Design review: a helical minibinder against bacteriophage lambda protein D

The target is head decoration protein D of bacteriophage lambda, which stabilizes the phage capsid. The site is a largely hydrophobic face made of several strands and a short helix, with polar and charged residues around its rim. The binder has 73 residues and lays two helices, joined by a loop, across this face.

Target sequence: MIQMKDIGALITALRAAGNAALTAGGAGDNTAVPGVILDRAAIGMPQSGLLAIPFTATLAAGETLSVTYTVQEGEAADLADAATLVTGTVVAATGPAGGGTVTGCLELDVKLRAGGRYVRVSYTPDLSAADTDTAALSALLICGGMDRLPQ

Starting binder sequence: NELLKMMLFMKLVRDIVKLFEELEKEGKGVSKETLFKMMMESIKALRKFTERFMKELEREMREAMGEHGEHHQ

This is the structural model for those sequences.
């Protein structure tokens, strides 16, 4: 039986990393955005997560916005012992015919149960065009699967 | 358990709104309109995650309590 007073501990959304604003070939392009260290114990030791990376991009036809993401984990509060839990590269958006603005959200599963007490997300957005294209992004970690559910 | 799903979703929406208010204050060259669009996309992701989470939780609870499944054609 789930205790109603503990609803806030079942699931939560946290800031994983800051905003990115980038121009192809310029500021922010292919530049890692560091994340904050999240203490899983402080929020109930969530076992599953969703890395949500909302974005908007103005892209020439056929050009892309790609995101390389890395989730680190460890037992030290400063992650001096960091190891990589998961990493990958995904194409978030491709410019439509005639070019245009594409808005969406990447959803990347993170198996928090496989990691330690502390986690940190980093992401690197990349615009394939040589210039002109733009993008803005952020990163959130939605956490659930708390270890304290009733049996 | 529709009440639980609604409460979890509303909790996540509150979390998201607060996070984007903080991001707006940082002002890293991202307009208020752009942040709002990104917030709305994040809320869409929350809805899908919450539905998935609730289905998985209900299945796990059903299996733990030994409930018998029914098959319909």
């Amino acid at each position: 039986m789930i205790q109603m007073k503990d609803i806030g501990a079942l699931i939560t959304a946290l800031r994983a990393a800051g905003n990115a604003a980038l121009t192809a070939g310029g500021a922010g392009d292919n530049t890692a955005v560091p994340g904050v260290i999240l203490d899983r114990a402080a929020i109930g030791m969530p076992q599953s997560g969703l890395l949500a990376i909302p974005f908007t991009a103005t892209l020439a036809a056929g050009e892309t916005l790609s995101v390389t993401y890395t989730v680190q984990e460890g037992e030290a509060a400063d992650l001096a012992d960091a190891a990589t839990l998961v990493t990958g590269t995904v194409v978030a958006a491709t410019g439509p015919a005639g070019g245009g603005t594409v808005t969406g959200c990447l959803e990347l599963d993170v198996k928090l149960r496989a990691g330690g007490r502390y986690v940190r997300v980093s992401y690197t957005p990349d615009l394939s065009a040589a210039d002109t294209d733009t993008a803005a992004l952020s990163a959130l970690l939605i956490c659930g699967g708390m270890d304290r559910l009733p049996q | 358990n529709e009440l639980l799903k609604m409460m979890l979703f509303m909790k996540l929406v509150r979390d998201i709104v607060k996070l984007f208010e903080e991001l707006e204050k940082e002002g890293k060259g991202v307009s208020k309109e752009t942040l709002f669009k990104m917030m709305m996309e994040s809320i869409k992701a929350l809805r899908k995650f919450t539905e998935r989470f609730m289905k998985e939780l209900e299945r796990e609870m059903r299996e733990a309590m030994g409930e018998h499944g029914e098959h319909h054609q």

All structures and outcomes here are computed predictions of the interface, and none is measured. Each variant makes one mutation in the running best, initially the starting design, and is compared with it. A mutation is carried forward only if it comes out ahead.

1. Leucine 23 to asparagine changes a residue in the binder's first helix that rests against target Arg15 and Asn19. The variant scores level with the running best. Asn23 hydrogen bonds to those same residues, while binder Ile16 and Val30 lose their target contacts and Phe20 and Leu57 gain some. At this polar rim, hydrogen bonding seems a roughly even trade for packing.

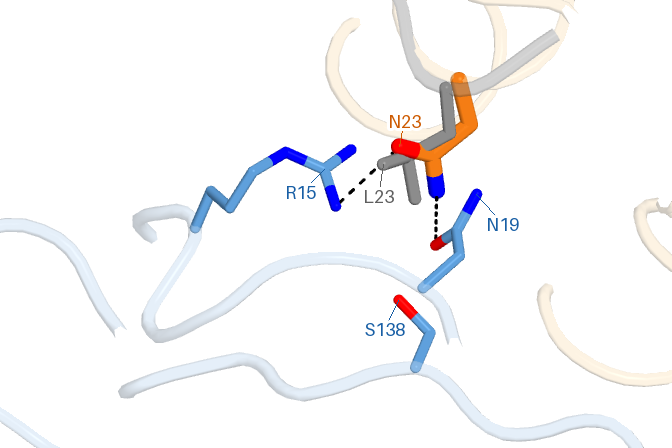
Leucine 23 to asparagine, with the old side chain in gray, the new one in orange, and target Arg15, Asn19 and Ser138 in blue. The close-ups each come from a single predicted structure, whose polar contacts are dashed; the text goes by what most predictions agree on, which may be fewer bonds.

2. Glutamate 41 to glutamine removes a charge from the second helix, where the glutamate lies against target Thr103 and Gly104. The prediction is essentially unchanged. Gln41 keeps the same contacts, which suggests that the charge contributes little here.

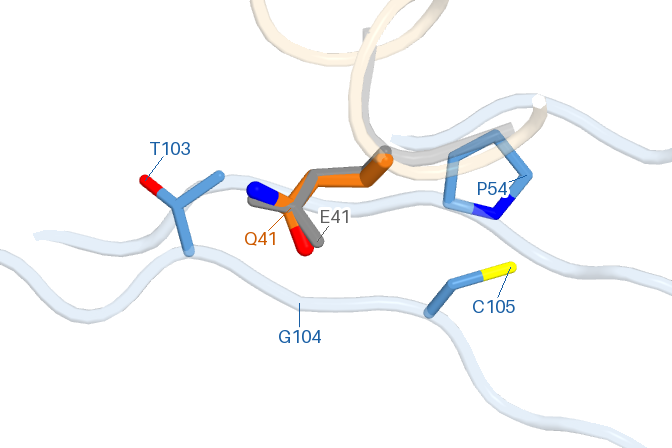
Glutamate 41 to glutamine, with target Pro54, Thr103, Gly104 and Cys105.

3. Glutamate 41 to asparagine both neutralizes and shortens the side chain that meets target Thr103 and Gly104. This is computed to be neutral. Asn41 gives up Thr103 but stays against Gly104 and hydrogen bonds to its backbone, so the new bond may offset the shorter reach.

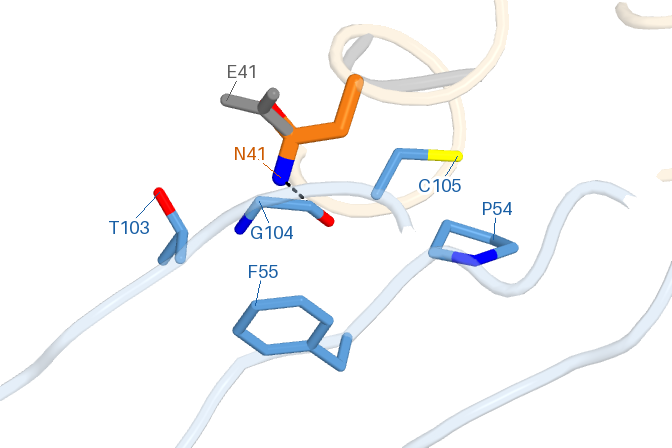
Glutamate 41 to asparagine, beside target Thr103, Gly104 and Cys105.

4. Arginine 52 to asparagine replaces a second-helix residue that forms a salt bridge with target Asp109. The variant comes out neither ahead nor behind. Asn52 makes no lasting contact with the target. The bridge is probably worth little, as is common where water competes for both charges.

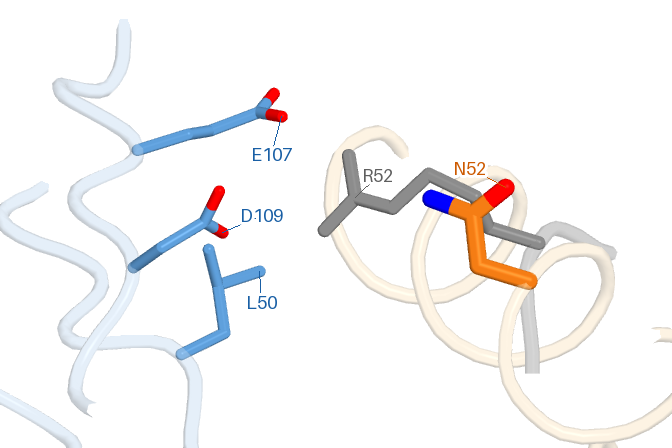
Arginine 52 to asparagine, with target Leu50, Glu107 and Asp109.

5. Leucine 57 to valine shrinks a residue farther along the second helix that has no consistent target contact. It scores about the same as the running best. Val57 also stays clear of the target, and binder Met7 loses touch with target Met4. The position appears too peripheral for this change to matter.

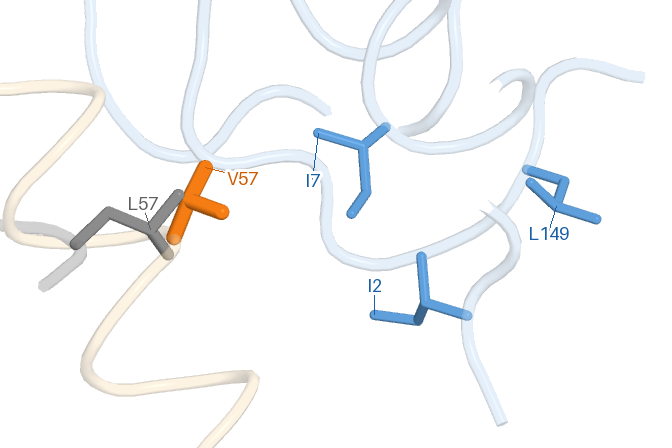
Leucine 57 to valine, with target Ile2, Ile7 and Leu149.

6. Phenylalanine 20 to histidine puts a more polar ring in the first helix, where the phenylalanine only grazes target Pro54 and Leu140. The two designs finish even in the prediction. His20 has no stable target contact, although binder Leu23 gains a backbone hydrogen bond to target Asn19. There was probably little packing to lose.

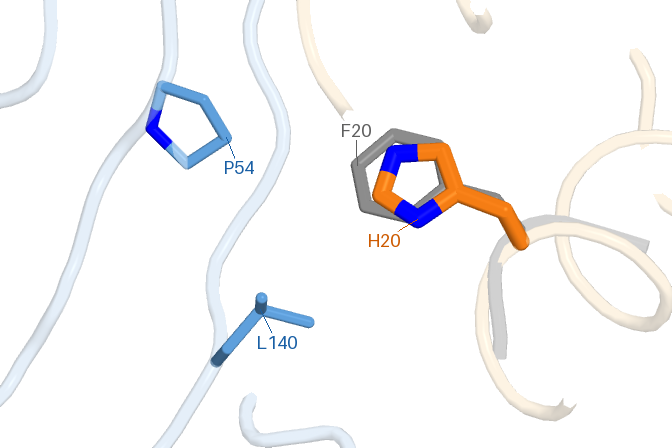
Phenylalanine 20 to histidine, with target Pro54 and Leu140.

7. Lysine 11 to glutamate reverses the charge of a first-helix residue that touches target Gly8 and hydrogen bonds to Thr12. The computed effect is negligible. Glu11 merely brushes target Met4 and Gly8. Binder Met7, Leu12 and Asp15 lose contacts, while Thr50 and Phe53 gain them with target Ile11 and Gly145, so the second helix may make up for the first.

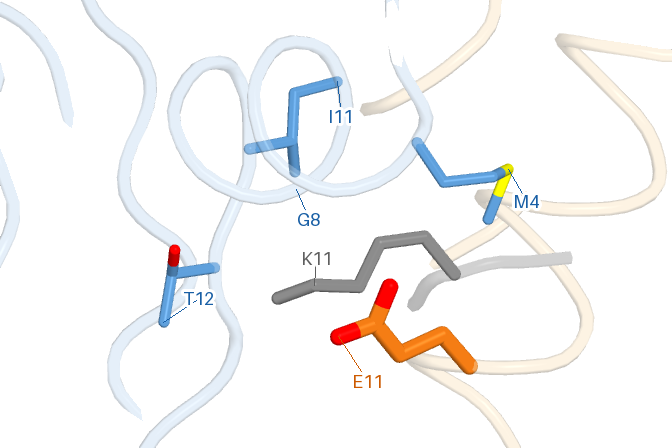
Lysine 11 to glutamate, with target Met4, Gly8, Ile11 and Thr12.

8. Methionine 7 to phenylalanine puts a ring early in the first helix, where the methionine lies on target Met4 and Ile7. The variant ties with the running best. Phe7 keeps Ile7 but not Met4, suggesting that either hydrophobic shape can adequately cover this edge of the target's short helix.

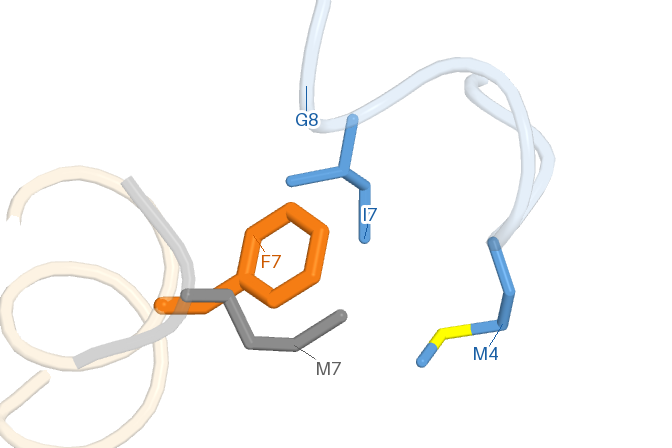
Methionine 7 to phenylalanine, beside target Met4, Ile7 and Gly8.

9. Valine 30 to histidine alters the binder's loop where it touches target Ala136. The prediction hardly moves. His30 reaches target Asn19 and Ala21 as well as Ala136, and hydrogen bonds to the backbone of Ala20. The wider contact does not explain the flat result, though the cost of stripping water from a polar ring might.

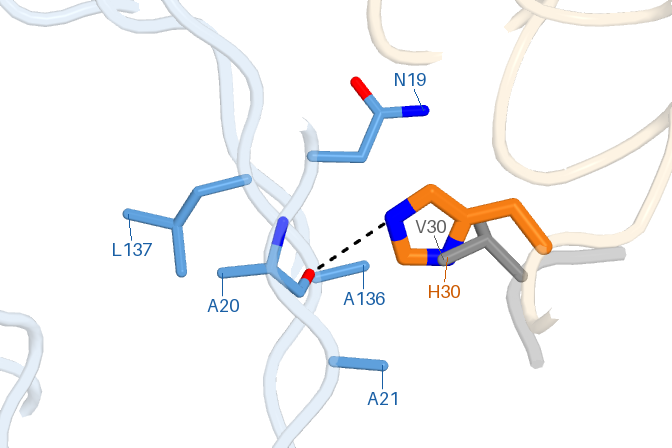
Valine 30 to histidine, with target Asn19, Ala20, Ala21 and Ala136.

10. Arginine 52 to histidine swaps the salt-bridge partner of target Asp109 for a shorter, mostly uncharged ring. It scores on a par with the running best, which is still the starting design. His52 does not engage the target, and binder Leu4 and Ile16 lose contacts too. Together with the asparagine variant, this implies that the bridge is dispensable.

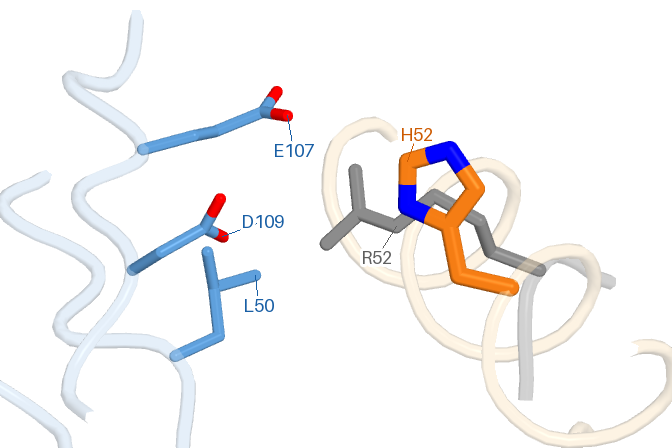
Arginine 52 to histidine, with target Leu50, Glu107 and Asp109.

11. Leucine 19 to isoleucine moves the branch point of a first-helix side chain that lies along target Ala13, Leu14 and Arg15. The variant comes out far ahead in the prediction and becomes the running best. Ile19 keeps those contacts and also reaches target Leu140 on another strand. Nearby, binder Leu23 meets target Gly18, and both Leu23 and Glu26 gain hydrogen bonds to target Asn19, while binder Leu4, Asp15 and Ile16 lose contacts. Because the two side chains match in size and are similarly hydrophobic, shape is the likely reason: isoleucine seems to fit better between the strands.

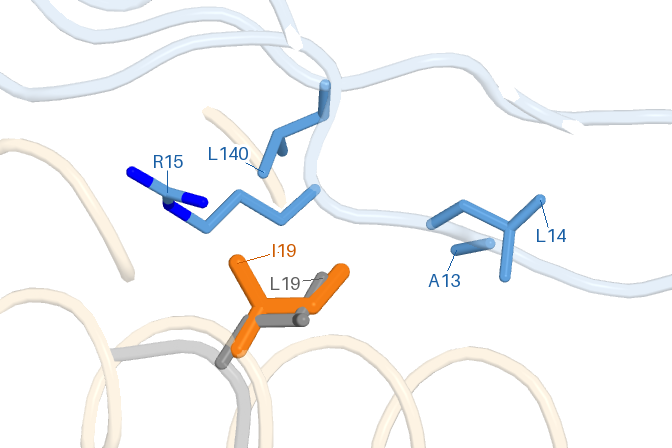
Leucine 19 to isoleucine, with target Ala13, Leu14, Arg15 and Leu140.

12. Leucine 46 to alanine cuts back a second-helix side chain that sits against target Ile142. This is computed to be favorable, and the running best now carries both Ile19 and Ala46. The alanine only skims Ile142. Binder Lys48 settles against target Glu107, while the newly gained contact with target Gly18 and hydrogen bonds to Asn19 disappear. The contacts alone do not explain the gain, but less bulk may let the helix seat more comfortably.

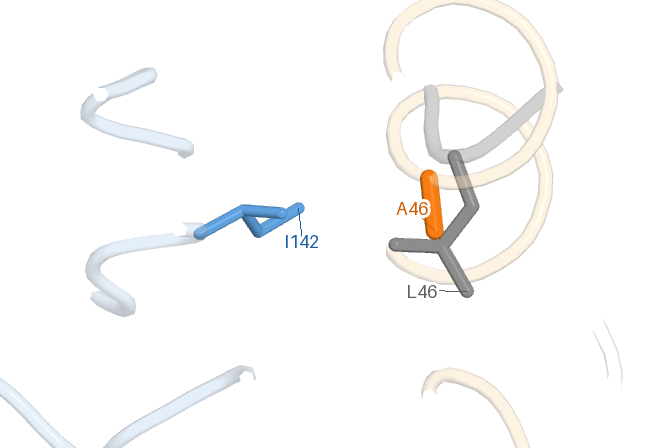
Leucine 46 to alanine, beside target Ile142.

13. Leucine 12 to valine shortens a first-helix residue nestled among target Ile11, Thr12, Ala13 and Ile142. The result matches the running best, so the leucine stays. Val12 retains only Ile11 and Ala13, while binder Thr50 reaches target Ile11 and Leu23 regains its extra rim contacts. Small adjustments elsewhere may absorb the lost volume.

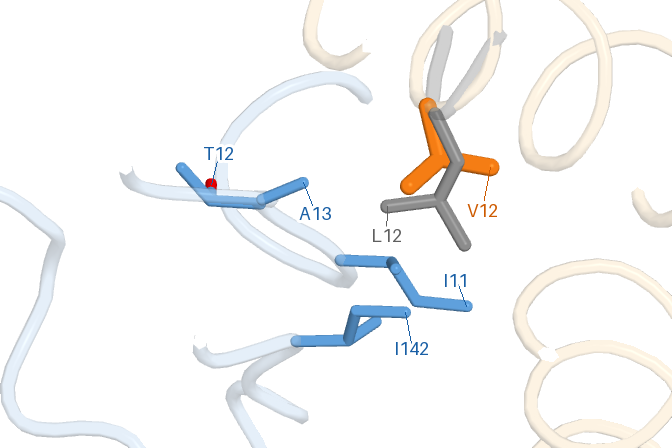
Leucine 12 to valine, with target Ile11, Thr12, Ala13 and Ile142.

14. Lysine 11 to phenylalanine replaces a side chain that now touches target Gly8 and hydrogen bonds to both Thr12 and the backbone of Ile11. The variant scores neither above nor below the running best. Phe11 lies against target Ile7 and Gly8, and binder Asp15 picks up a hydrogen bond to target Thr12. These contacts plausibly stand in for the lysine's.

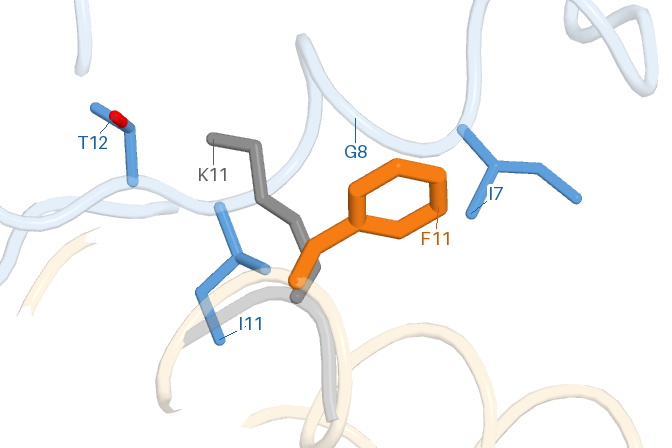
Lysine 11 to phenylalanine, with target Ile7, Gly8, Ile11 and Thr12.

15. Aspartate 15 to asparagine neutralizes a first-helix residue that touches target Ala13 and hydrogen bonds to its backbone. No real difference is predicted. Asn15 preserves both interactions and adds a bond to target Thr12, while binder Lys11, Lys48 and Phe49 lose some packing. An amide apparently serves this strand as well as a carboxylate does.

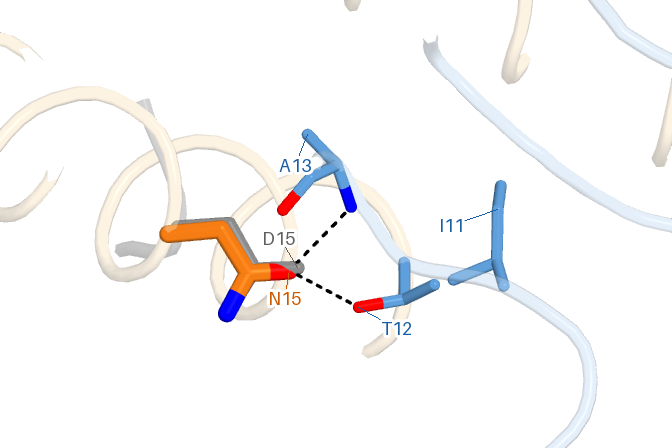
Aspartate 15 to asparagine, beside target Ile11, Thr12 and Ala13.

16. Serine 42 to alanine removes the hydroxyl from a second-helix residue in contact with target Leu140. The variant holds even with the running best. Ala42 touches target Pro54 instead, which looks like an exchange of one small contact for another.

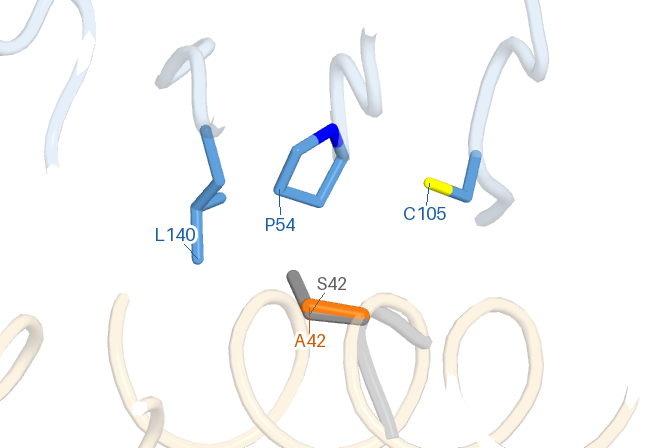
Serine 42 to alanine, with target Pro54, Cys105 and Leu140.

17. Phenylalanine 53 to serine takes from the second helix a ring that covers target Leu10, Ile11 and Gly144. The mutation is computed to be neither favorable nor unfavorable. Ser53 has no persistent target contact, while toward the binder's loop, Leu23 and Lys28 gain contacts around target Gly18 and Asn19. These may compensate, but they do not clearly explain why so much packing can be spared.

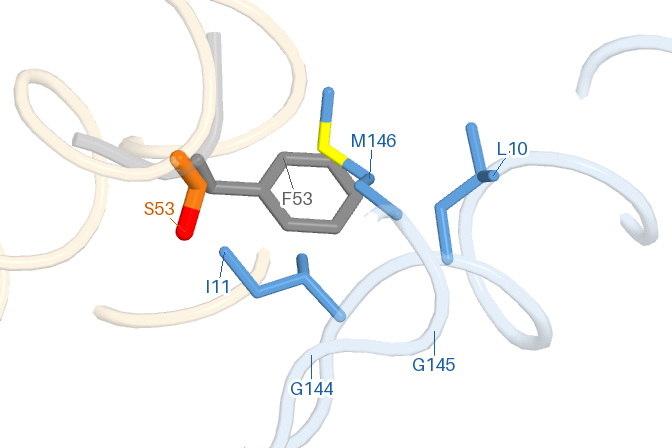
Phenylalanine 53 to serine, with target Leu10, Ile11, Gly144 and Gly145.

18. Glutamate 60 to alanine trims a residue late in the second helix that only just reaches target Pro150. The prediction stays flat. Ala60 sits clear of the target and no other contact changes, consistent with a position outside the working interface.

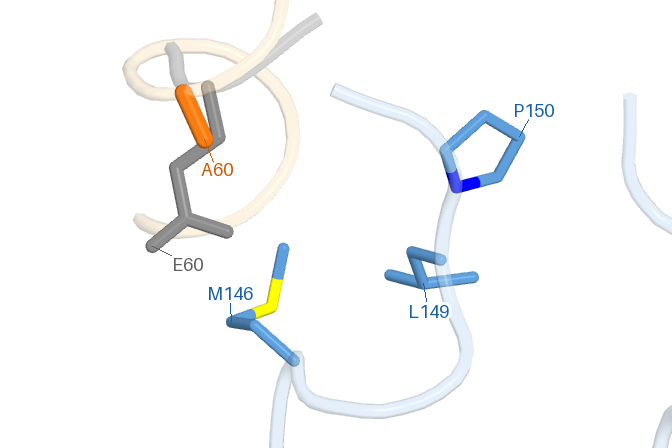
Glutamate 60 to alanine, with target Met146, Leu149 and Pro150.

19. Lysine 11 to glycine deletes the side chain that meets target Gly8 and hydrogen bonds to target Ile11 and Thr12. It comes out level with the running best. Gly11 makes no lasting contact and binder Met7 loses target Ile7, but binder Asp15 again bonds to target Thr12. With glutamate, phenylalanine and glycine all tolerated, the lysine's contacts probably add little.

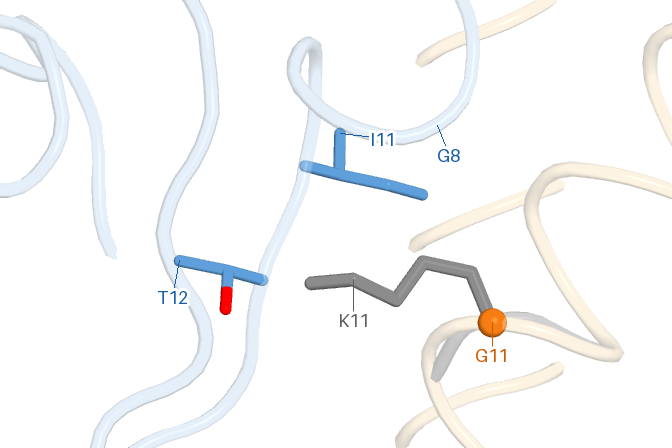
Lysine 11 to glycine, with target Gly8, Ile11 and Thr12.

The best design overall is variant 12, which combines leucine 19 to isoleucine with leucine 46 to alanine. It scores far above the starting design, and its interface is predicted with confidence.

Final binder sequence: NELLKMMLFMKLVRDIVKIFEELEKEGKGVSKETLFKMMMESIKAARKFTERFMKELEREMREAMGEHGEHHQ

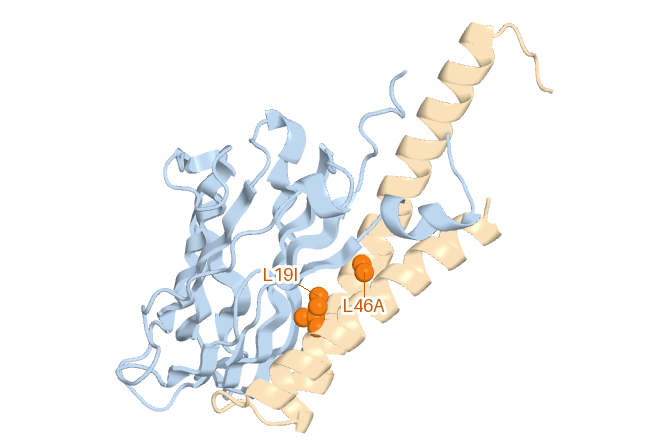
The final complex, with the target in pale blue, the binder in pale orange, and binder Ile19 and Ala46 as orange spheres.

Against this target, the predictions favor a hydrophobic face with the proper shape more than one with extra bulk or hydrogen bonds. The strongest preference is for isoleucine at binder position 19, spanning the target's Ala13 to Arg15 strand and Leu140. Next comes a small side chain, alanine, at position 46 opposite target Ile142, a preference tested only with Ile19 present. Leucine is the residue to avoid at both positions, and other replacements there are untested.

The rest of the modelled core rests on binder Leu8 and Leu12 around target Ile11, Met38 between target Pro54 and the stretch from Ala136 to Ser138, and Phe49 across target Ile11, Leu50 and Ile142. The structures suggest keeping these hydrophobic, although only position 12 is varied, and it accepts valine. Binder position 15 hydrogen bonds to the backbone of target Ala13 as either aspartate or asparagine, and position 42 accepts either serine or alanine. The salt bridges from binder Glu26 to target Arg15 and from binder Lys48 to target Glu107 persist, but their value is untested.

Binder positions 7, 11, 20, 23, 30, 41, 52, 53, 57 and 60 tolerate the single mutations tried, though many are tested only in the starting design and combined changes may behave differently. Added polar contacts at these positions bring no predicted gain. What the predictions favor is a well-fitted branched side chain at position 19 and a small one at position 46, within an otherwise hydrophobic core.